# Antibody substitutions at an interface with the TY-Chap N-terminal domain

The target was the TY-Chap N-terminal domain-containing protein of Nocardia nova, possibly represented here by a single domain. Its binding site consisted mainly of strands and adjoining loops, where acidic side chains lay among hydrophobic ones.

Target sequence: MDEVVALVRRTLAATTGDGDDVAVLTAGAGFVQWLGYPDAVQIEITHPALAQRKSWWRRSSPPNPLREAKIAALTDLGFTQGPVNYGREISTTELDWDQIAAIIASVLDRVLDVRDADSISIETF

Starting antibody Fv: VH: EVQLVESGGGLVQPGGSLRLSCAASGFKFKSKNIHWVRQAPGKGLEWVASINPESGSTSYADSVKGRFTISADTSKNTAYLQMNSLRAEDTAVYYCARGHLLKDSGGVILLFGYWGQGTLVTVSS VL: DIQMTQSPSSLSASVGDRVTITCRASQSVYDGSVAWYQQKPGKAPKLLIYSLDRLYSGVPSRFSGSRSGTDFTLTISSLQPEDFATYYCQQSESSSTATFGQGTKVELK

Folding the sequences together gives this model.
């Protein structure tokens, strides 16, 4: 967990200054990505388990306990569902970068099931 | 600070040639696609061409295929648009823009968060 | 090819008005593939909204984006004098190409 927080913190530092401003952290079938600014970050999460499986004529699928657990974790961490993905914008007037890194690491743990930093593939732009 | 500065616009006769430059700073040039977007006087925006500076991969709008060539010099952090066989309808302000790529469950999303000031190309007898 | 058709082509409104601009896709597109730009005379476009409804940094909360069917909508809840501009939607589902709508000019009465 501390290694994942440190990795996220370094990636935030690399993407909220003069260099890159997009990060994509992939773990298994899901990813966390953000658009970085000097004083804020817009975070989006996707994972196949968050998808609602549609019935064959457009009805909603029955409840899925795994999906519901991941949604509950995201809600607990302050993320909301948009039309596309779950997301949260966080300003550094609200939380400092260390606190933001801890939130992202919690998403990686609770939603993407990350056990260690070596399982994360990182791209920055 | 991300900056894109276009240059090379001017007056040229039909059938002539002109090369535009887009000097980039404040980001890792080879890690970002560079785009040209033009705007004819009193008209809307038209995407023209793109290049991935790392791979050299290019794409062109049908309206310019075979006449325009986009290129990049990563040692100078500069993209170029070589425009040949110019026509009156190529008259426009030409903007250089940096592409942002976001991943989502539905695919890849291209955004233009940073634009240059534009350079005017006038094709007239 | 996907085409994005904006309506209206222009409109006049007063400060405080609610303004709605529509962009229609020629076929079904992914919701997150649509973004909105503002352009003031003599200036480069500025990104306003990405991924359908996410505000770009520094964009006031009076701007919002939504979808109904193949229609994508930009709404300004209470028009301000600085919102006089031309607005463009943009669609892209690839890393290399994009399509813009033809624009909607918002004129301040």
């Amino acid at each position: 967990m501390d290694e994942v927080v440190a990795l996220v913190r370094r990636t935030l530092a690399a993407t909220t200054g003069d260099g890159d401003d997009v990060a994509v952290l992939t773990a298994g079938a899901g990813f966390v990505q953000w658009l970085g600014y000097p004083d804020a970050v817009q975070i989006e999460i996707t994972h196949p388990a968050l998808a609602q499986r549609k019935s064959w004529w457009r009805r909603s699928s029955p409840p899925n306990p795994l999906r519901e657990a991941k949604i509950a974790a995201l809600t607990d961490l302050g993320f909301t569902q948009g039309p596309v993905n779950y997301g949260r914008e966080i300003s550094t007037t609200e939380l400092d970068w260390d606190q933001i890194a801890a939130i992202i690491a919690s998403v990686l743990d609770r939603v993407l099931d990350v056990r260690d930093a070596d399982s994360i593939s990182i791209e920055t732009f | 600070e991300v900056q894109l500065v276009e240059s090379g616009g001017g007056l040229v006769q039909p059938g002539g040639s002109l090369r535009l430059s887009c000097a980039a700073s404040g980001f890792k040039f080879k890690s970002k696609n560079i785009h040209w977007v033009r705007q004819a006087p009193g008209k809307g925006l038209e995407w023209v061409a793109s290049i991935n500076p790392e791979s050299g991969s290019t794409s062109y709008a049908d309206s310019v295929k075979g006449r325009f060539t986009i290129s990049a010099d990563t040692s100078k952090n500069t993209a170029y648009l070589q425009m040949n066989s110019l026509r009156a309808e190529d008259t426009a302000v030409y903007y250089c823009a940096r592409g942002h790529l976001l991943k989502d469950s539905g695919g890849v999303i291209l955004l233009f968060g940073y634009w240059g000031q534009g350079t005017l190309v006038t094709v007239s007898s | 090819d996907i085409q994005m058709t904006q309506s209206p082509s222009s409109l006049s409104a007063s400060v405080g008005d609610r303004v709605t601009i529509t962009c229609r896709a020629s076929q079904s597109v992914y919701d997150g593939s649509v973004a909105w730009y503002q352009q003031k005379p003599g200036k480069a476009p500025k990104l306003l909204i990405y991924s359908l409804d996410r505000l770009y940094s520094g964009v006031p909360s009076r701007f919002s984006g939504s979808r109904s069917g193949t229609d994508f909508t930009l709404t300004i809840s209470s028009l301000q004098p600085e919102d006089f501009a031309t607005y463009y939607c943009q669609q892209s589902e690839s890393s290399s190409t994009a399509t813009f709508g033809q624009g909607t000019k918002v004129e301040l009465k």

Binder residues carry the prefix H: (heavy chain) or L: (light chain), and target residues have none. Numbering is sequential along each chain. All structures and effects on binding were computational predictions, not measurements. Each variant was compared with the parent sequence, meaning the best design up to that point.

## CDR-L2 and the edge of CDR-H1

The substitution L:R54H was predicted to impair binding. In CDR-L2, L:Arg54 had formed a salt bridge with Glu44 and a hydrogen bond to the Asn85 backbone. The variant could not be placed reliably on the target, but the shorter, mostly neutral histidine probably gave up these interactions without compensation.

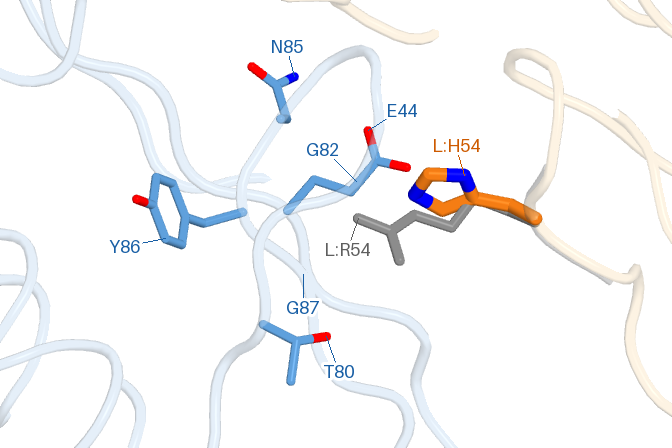
L:R54H is overlaid on the parent pose near Glu44 and Asn85, with the old side chain gray, the new one orange and target residues blue. Only one of the repeated predictions is pictured each time, with dashes for its possible hydrogen bonds; only those that persist from model to model count as bonds in the text.

With L:L55E, the modelled interaction became weaker. L:Leu55 had hydrogen-bonded to Gln42 through its backbone, which glutamate could also do in principle. No dependable structure emerged, so repulsion from the acidic target was only a possible explanation.

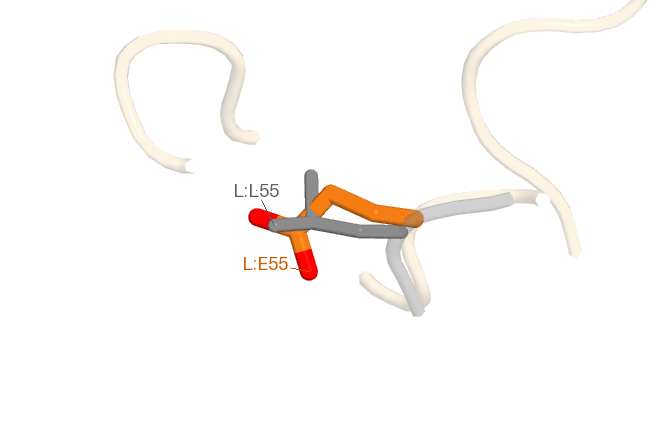
L:L55E is shown with no target residue close enough to be drawn.

Combining H:G26S with L:L55M left predicted binding essentially unchanged. H:Ser26 grazed Asp18 as glycine had, and L:Met55 kept the backbone bond to Gln42, suggesting that another hydrophobic residue was tolerated there. New packing of H:Lys32 on Asp20 and H:Leu101 on Phe125 brought no clear benefit, and the starting design remained the parent sequence.

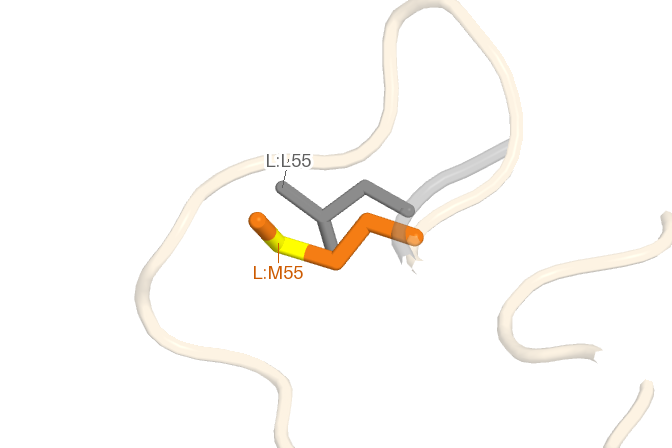
L:L55M is shown without target residues, as none lies near enough.

## The heavy-chain loops around Asp21

In CDR-H3, H:Y114L weakened the modelled interaction. H:Tyr114 had made only marginal contact with Asp21, and the variant's binding position was uncertain. The contacts did not explain the loss, although the aromatic ring may have supported the loop.

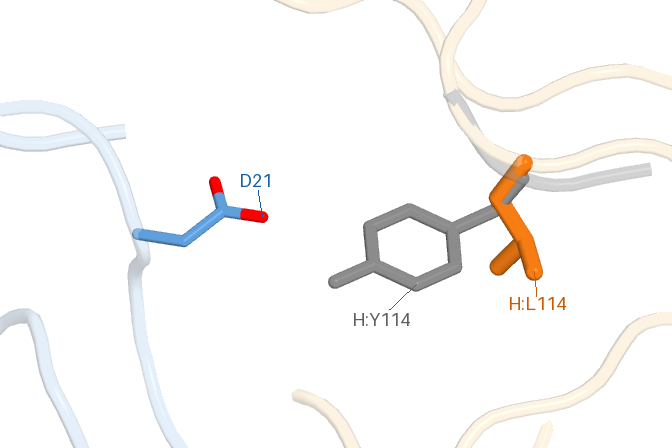
H:Y114L is shown beside Asp21.

H:K32R, in CDR-H1, was predicted to impair binding. H:Lys32 had formed a salt bridge with Asp21, packed against Phe125 and hydrogen-bonded to that residue's backbone. Arginine preserved the charge but yielded no well-defined complex, perhaps because its broader guanidinium group did not fit where the lysine's amino group had.

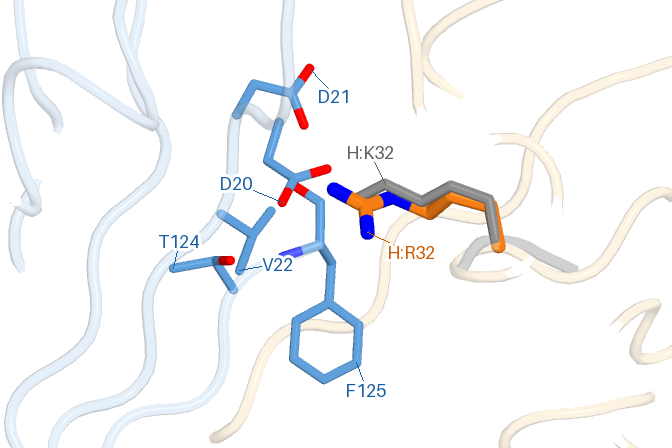
H:K32R is overlaid on the parent pose near Asp20, Asp21 and Phe125.

Together, H:H100I and H:L101Q were predicted to improve binding. H:Ile100 brushed Asp21, Val22 and Leu35 much as histidine had. H:Gln101 packed against Phe125, whereas leucine had only skimmed Val22, and the H:Lys32 salt bridge moved from Asp21 to Asp20. Glutamine may have suited an aromatic contact in polar surroundings, but the two effects were not separated. Both substitutions entered the parent sequence.

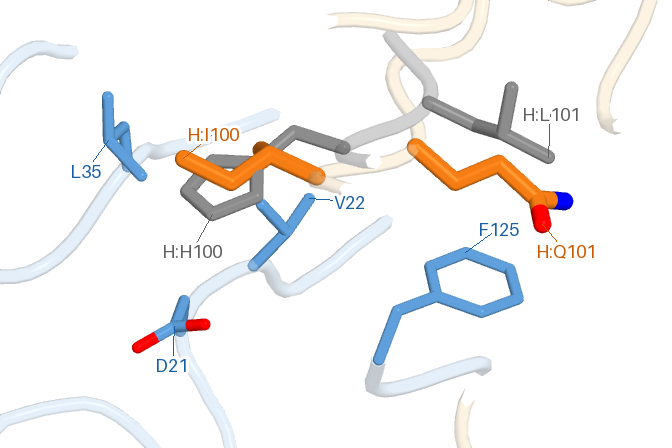
H:H100I and H:L101Q are shown with Asp21, Val22, Leu35 and Phe125.

When the reversion H:I100H was paired with L:Y56V, the modelled interaction became much weaker. H:Ile100 had touched the target only lightly, while L:Tyr56 had rested against Leu35 and Tyr37. The variant gave no trustworthy pose. Valine was plausibly too small to cover the tyrosine's patch, but the reversion may also have contributed.

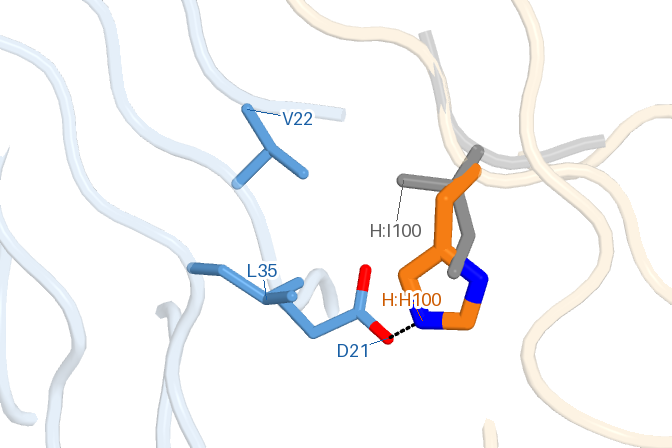
H:I100H is shown with Asp21, Val22 and Leu35.

## CDR-L2 near Glu44 and Pro83

Predicted binding was impaired by L:R54N. Asparagine hydrogen-bonded to Glu44, replacing the arginine's salt bridge and its bond to the Asn85 backbone. This short, neutral side chain appeared to be an inadequate replacement, even though H:Lys32 regained its salt bridge with Asp21.

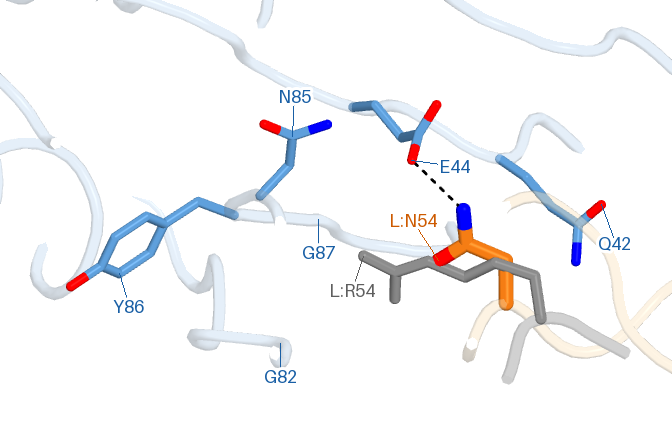
L:R54N is shown near Gln42, Glu44 and Asn85.

L:L52K produced a weaker modelled interaction. Both leucine and lysine packed against Pro83, so the contacts offered no clear cause. A branched hydrophobic side chain may simply have matched the proline ring better than a flexible, charged one.

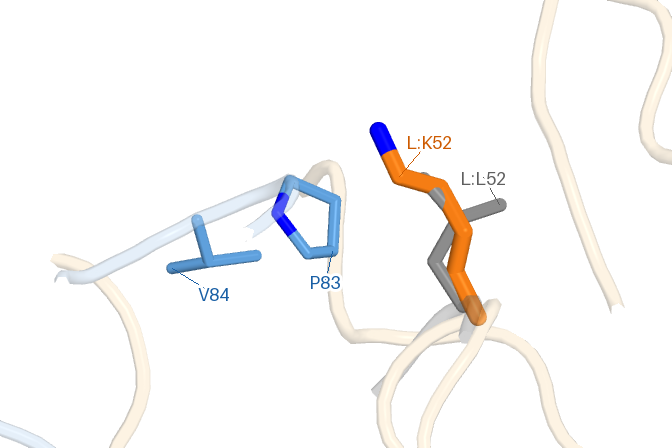
L:L52K is shown beside Pro83 and Val84.

With H:G26R and L:R54I, the modelled interaction grew stronger. H:Arg26 packed against Asp18 and formed a salt bridge with it, where glycine had scarcely made contact. L:Ile54 exchanged the arginine's polar bonds for packing on Gln42 and Glu44, and H:Ile100 settled against Leu35. Isoleucine may have supplied packing that histidine and asparagine lacked, or H:Arg26 may have outweighed a loss in the light chain. Both substitutions were carried forward.

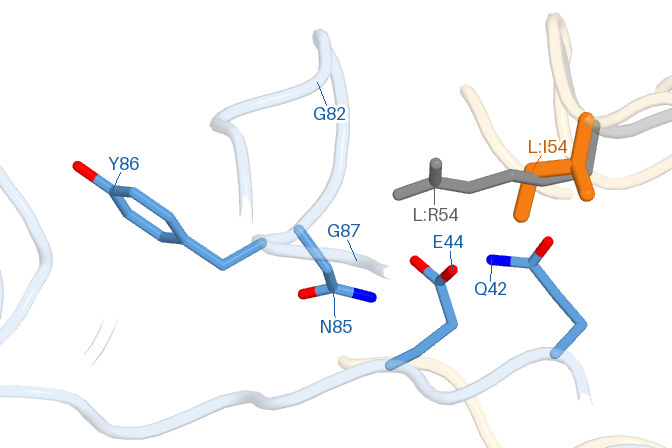
L:R54I is shown near Gln42, Glu44 and Asn85.

## CDR-H1 and the surface from Asp18 to Leu35

The single substitution H:F29R was predicted to improve binding greatly. H:Phe29 had made no persistent contact with the target. H:Arg29 formed a salt bridge with Asp21, hydrogen-bonded to Thr124 and packed against both residues and Phe125, while its backbone bonded to Asp18. A long, cationic hydrogen-bond donor appeared well suited to this acidic region.

Neighbouring contacts shifted as well. H:Phe27 packed against Asp18, the H:Lys28 backbone bonded to the same residue, and H:Lys32 bonded to the Asp20 backbone. These gains apparently outweighed the loss of salt bridges from H:Arg26 to Asp18, H:Lys32 to Asp20 and H:Arg98 to Asp21. This variant became the parent sequence.

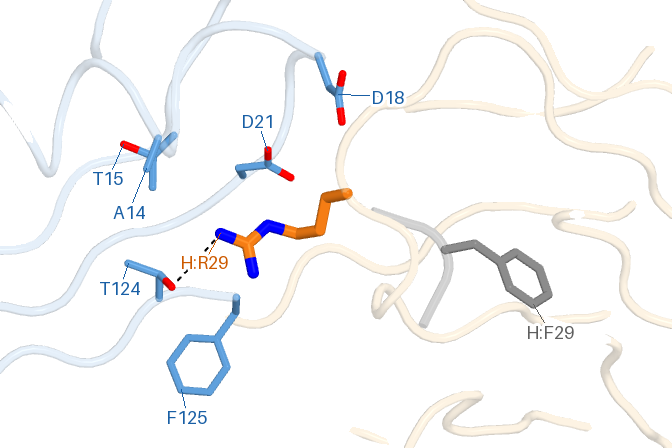
H:F29R is shown near Asp18, Asp21, Thr124 and Phe125, with the earlier binder overlaid on the new pose.

H:R29K together with H:L102F made the modelled interaction far weaker. Neither the H:Arg29 network nor the packing of H:Leu102 on Val22 and Gln33 could be traced in the variant, whose placement was unreliable. Lysine may have lacked arginine's reach and bonding geometry, or phenylalanine may have crowded the target's strands.

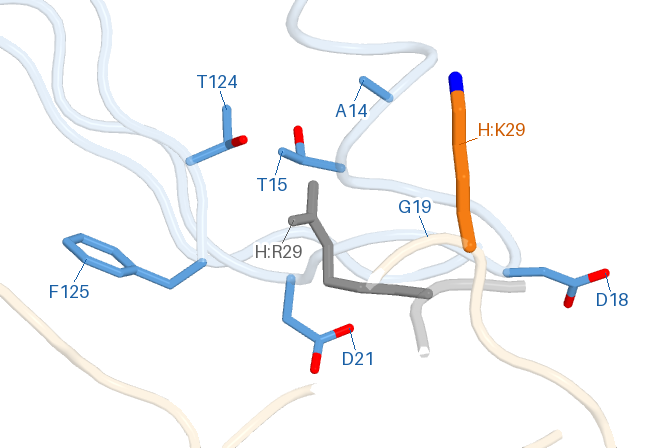
H:R29K is shown near Asp18, Asp21, Thr124 and Phe125.

A variant carrying H:I100L and the reversion H:Q101L was predicted to impair binding severely. The leucines kept the same packing partners, Asp20 and Leu35 for H:Leu100 and Phe125 for H:Leu101. However, Asp18 lost its packing with H:Phe27 and its bonds to the backbones of H:Lys28 and H:Arg29. This suggested that one or both CDR-H3 positions helped to hold CDR-H1 against the target.

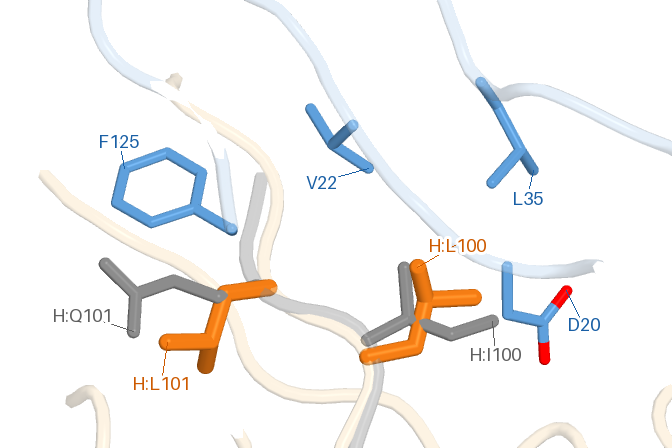
H:I100L and H:Q101L are shown with Asp20, Val22, Leu35 and Phe125.

The pair L:Y50E and L:Y56H sharply weakened the modelled interaction. The framework residue L:Tyr50 had lain against Leu35, while L:Tyr56 had covered Asp20, Leu35 and Tyr37 and hydrogen-bonded to Asp20. No convincing complex was obtained. Reduced aromatic packing and an added negative charge were both plausible causes, but could not be distinguished.

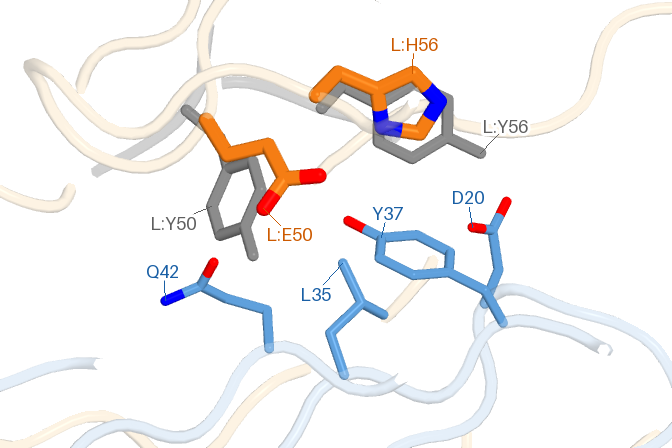
L:Y50E and L:Y56H are overlaid on the parent pose with Asp20, Leu35, Tyr37 and Gln42.

With H:K28A, predicted binding was greatly impaired. H:Lys28 had bonded to Asp18 through its backbone, yet alanine kept no steady contact. The adjacent H:Arg29 also lost its hydrogen bonds to Asp18 and Thr124 and its packing on Asp21. New bonds to Asp21 from H:Arg98 and H:Tyr114 did not compensate. The lysine side chain may therefore have acted indirectly, through its charge or its influence on loop shape.

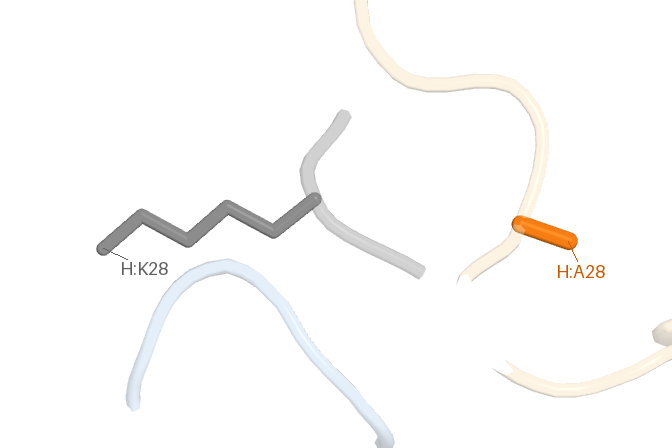
H:K28A is shown with the earlier binder overlaid on the new pose and no target residue near enough to be drawn.

## The interface as a whole

The best design was the variant that introduced H:F29R, which also carried H:G26R, H:H100I, H:L101Q and L:R54I. Its modelled interaction was much stronger than that of the starting design, and its interface was predicted with confidence.

Final sequence: VH: EVQLVESGGGLVQPGGSLRLSCAASRFKRKSKNIHWVRQAPGKGLEWVASINPESGSTSYADSVKGRFTISADTSKNTAYLQMNSLRAEDTAVYYCARGIQLKDSGGVILLFGYWGQGTLVTVSS VL: DIQMTQSPSSLSASVGDRVTITCRASQSVYDGSVAWYQQKPGKAPKLLIYSLDILYSGVPSRFSGSRSGTDFTLTISSLQPEDFATYYCQQSESSSTATFGQGTKVELK

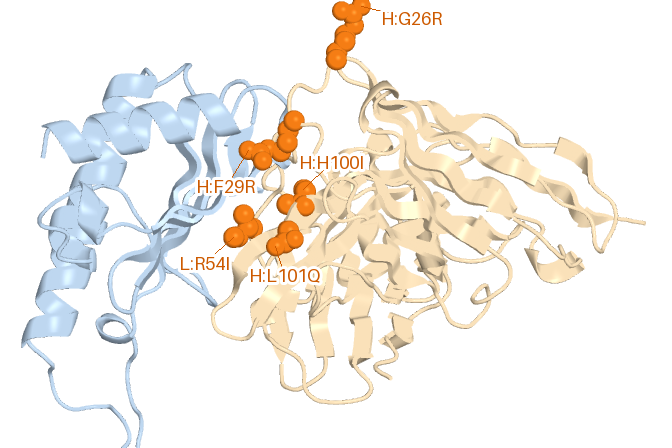
The final complex is shown with the target pale blue, the binder pale orange and the substituted side chains as orange spheres.

Against the acidic stretch from Asp18 to Asp21, the predictions favored a positively charged CDR-H1. H:Arg29 gave the only gain traced to a single substitution, with H:Lys28 and H:Lys32 preferred alongside it. In CDR-H3, they favored H:Ile100 and H:Gln101 as a pair, facing Leu35 and Phe125, while H:Leu102 and H:Lys103 packed across Val22, Val24, Phe31 and Gln33.

In the light chain, the favored design relied on aromatic and hydrophobic side chains: L:Tyr50 and L:Tyr56 around Leu35, and L:Leu52 on Pro83 and Val84. Opposite Glu44, L:Arg54 was preferred to histidine or asparagine, and L:Ile54 was supported only in combination with H:Arg26.

The predictions argued against lysine in place of L:Leu52, glutamate in place of L:Leu55, and the smaller residues tried at H:Lys28 and H:Tyr114. Preserving charge or local packing partners was not sufficient, and the target appeared to favor side chains that also kept the CDR-H1 backbone against Asp18.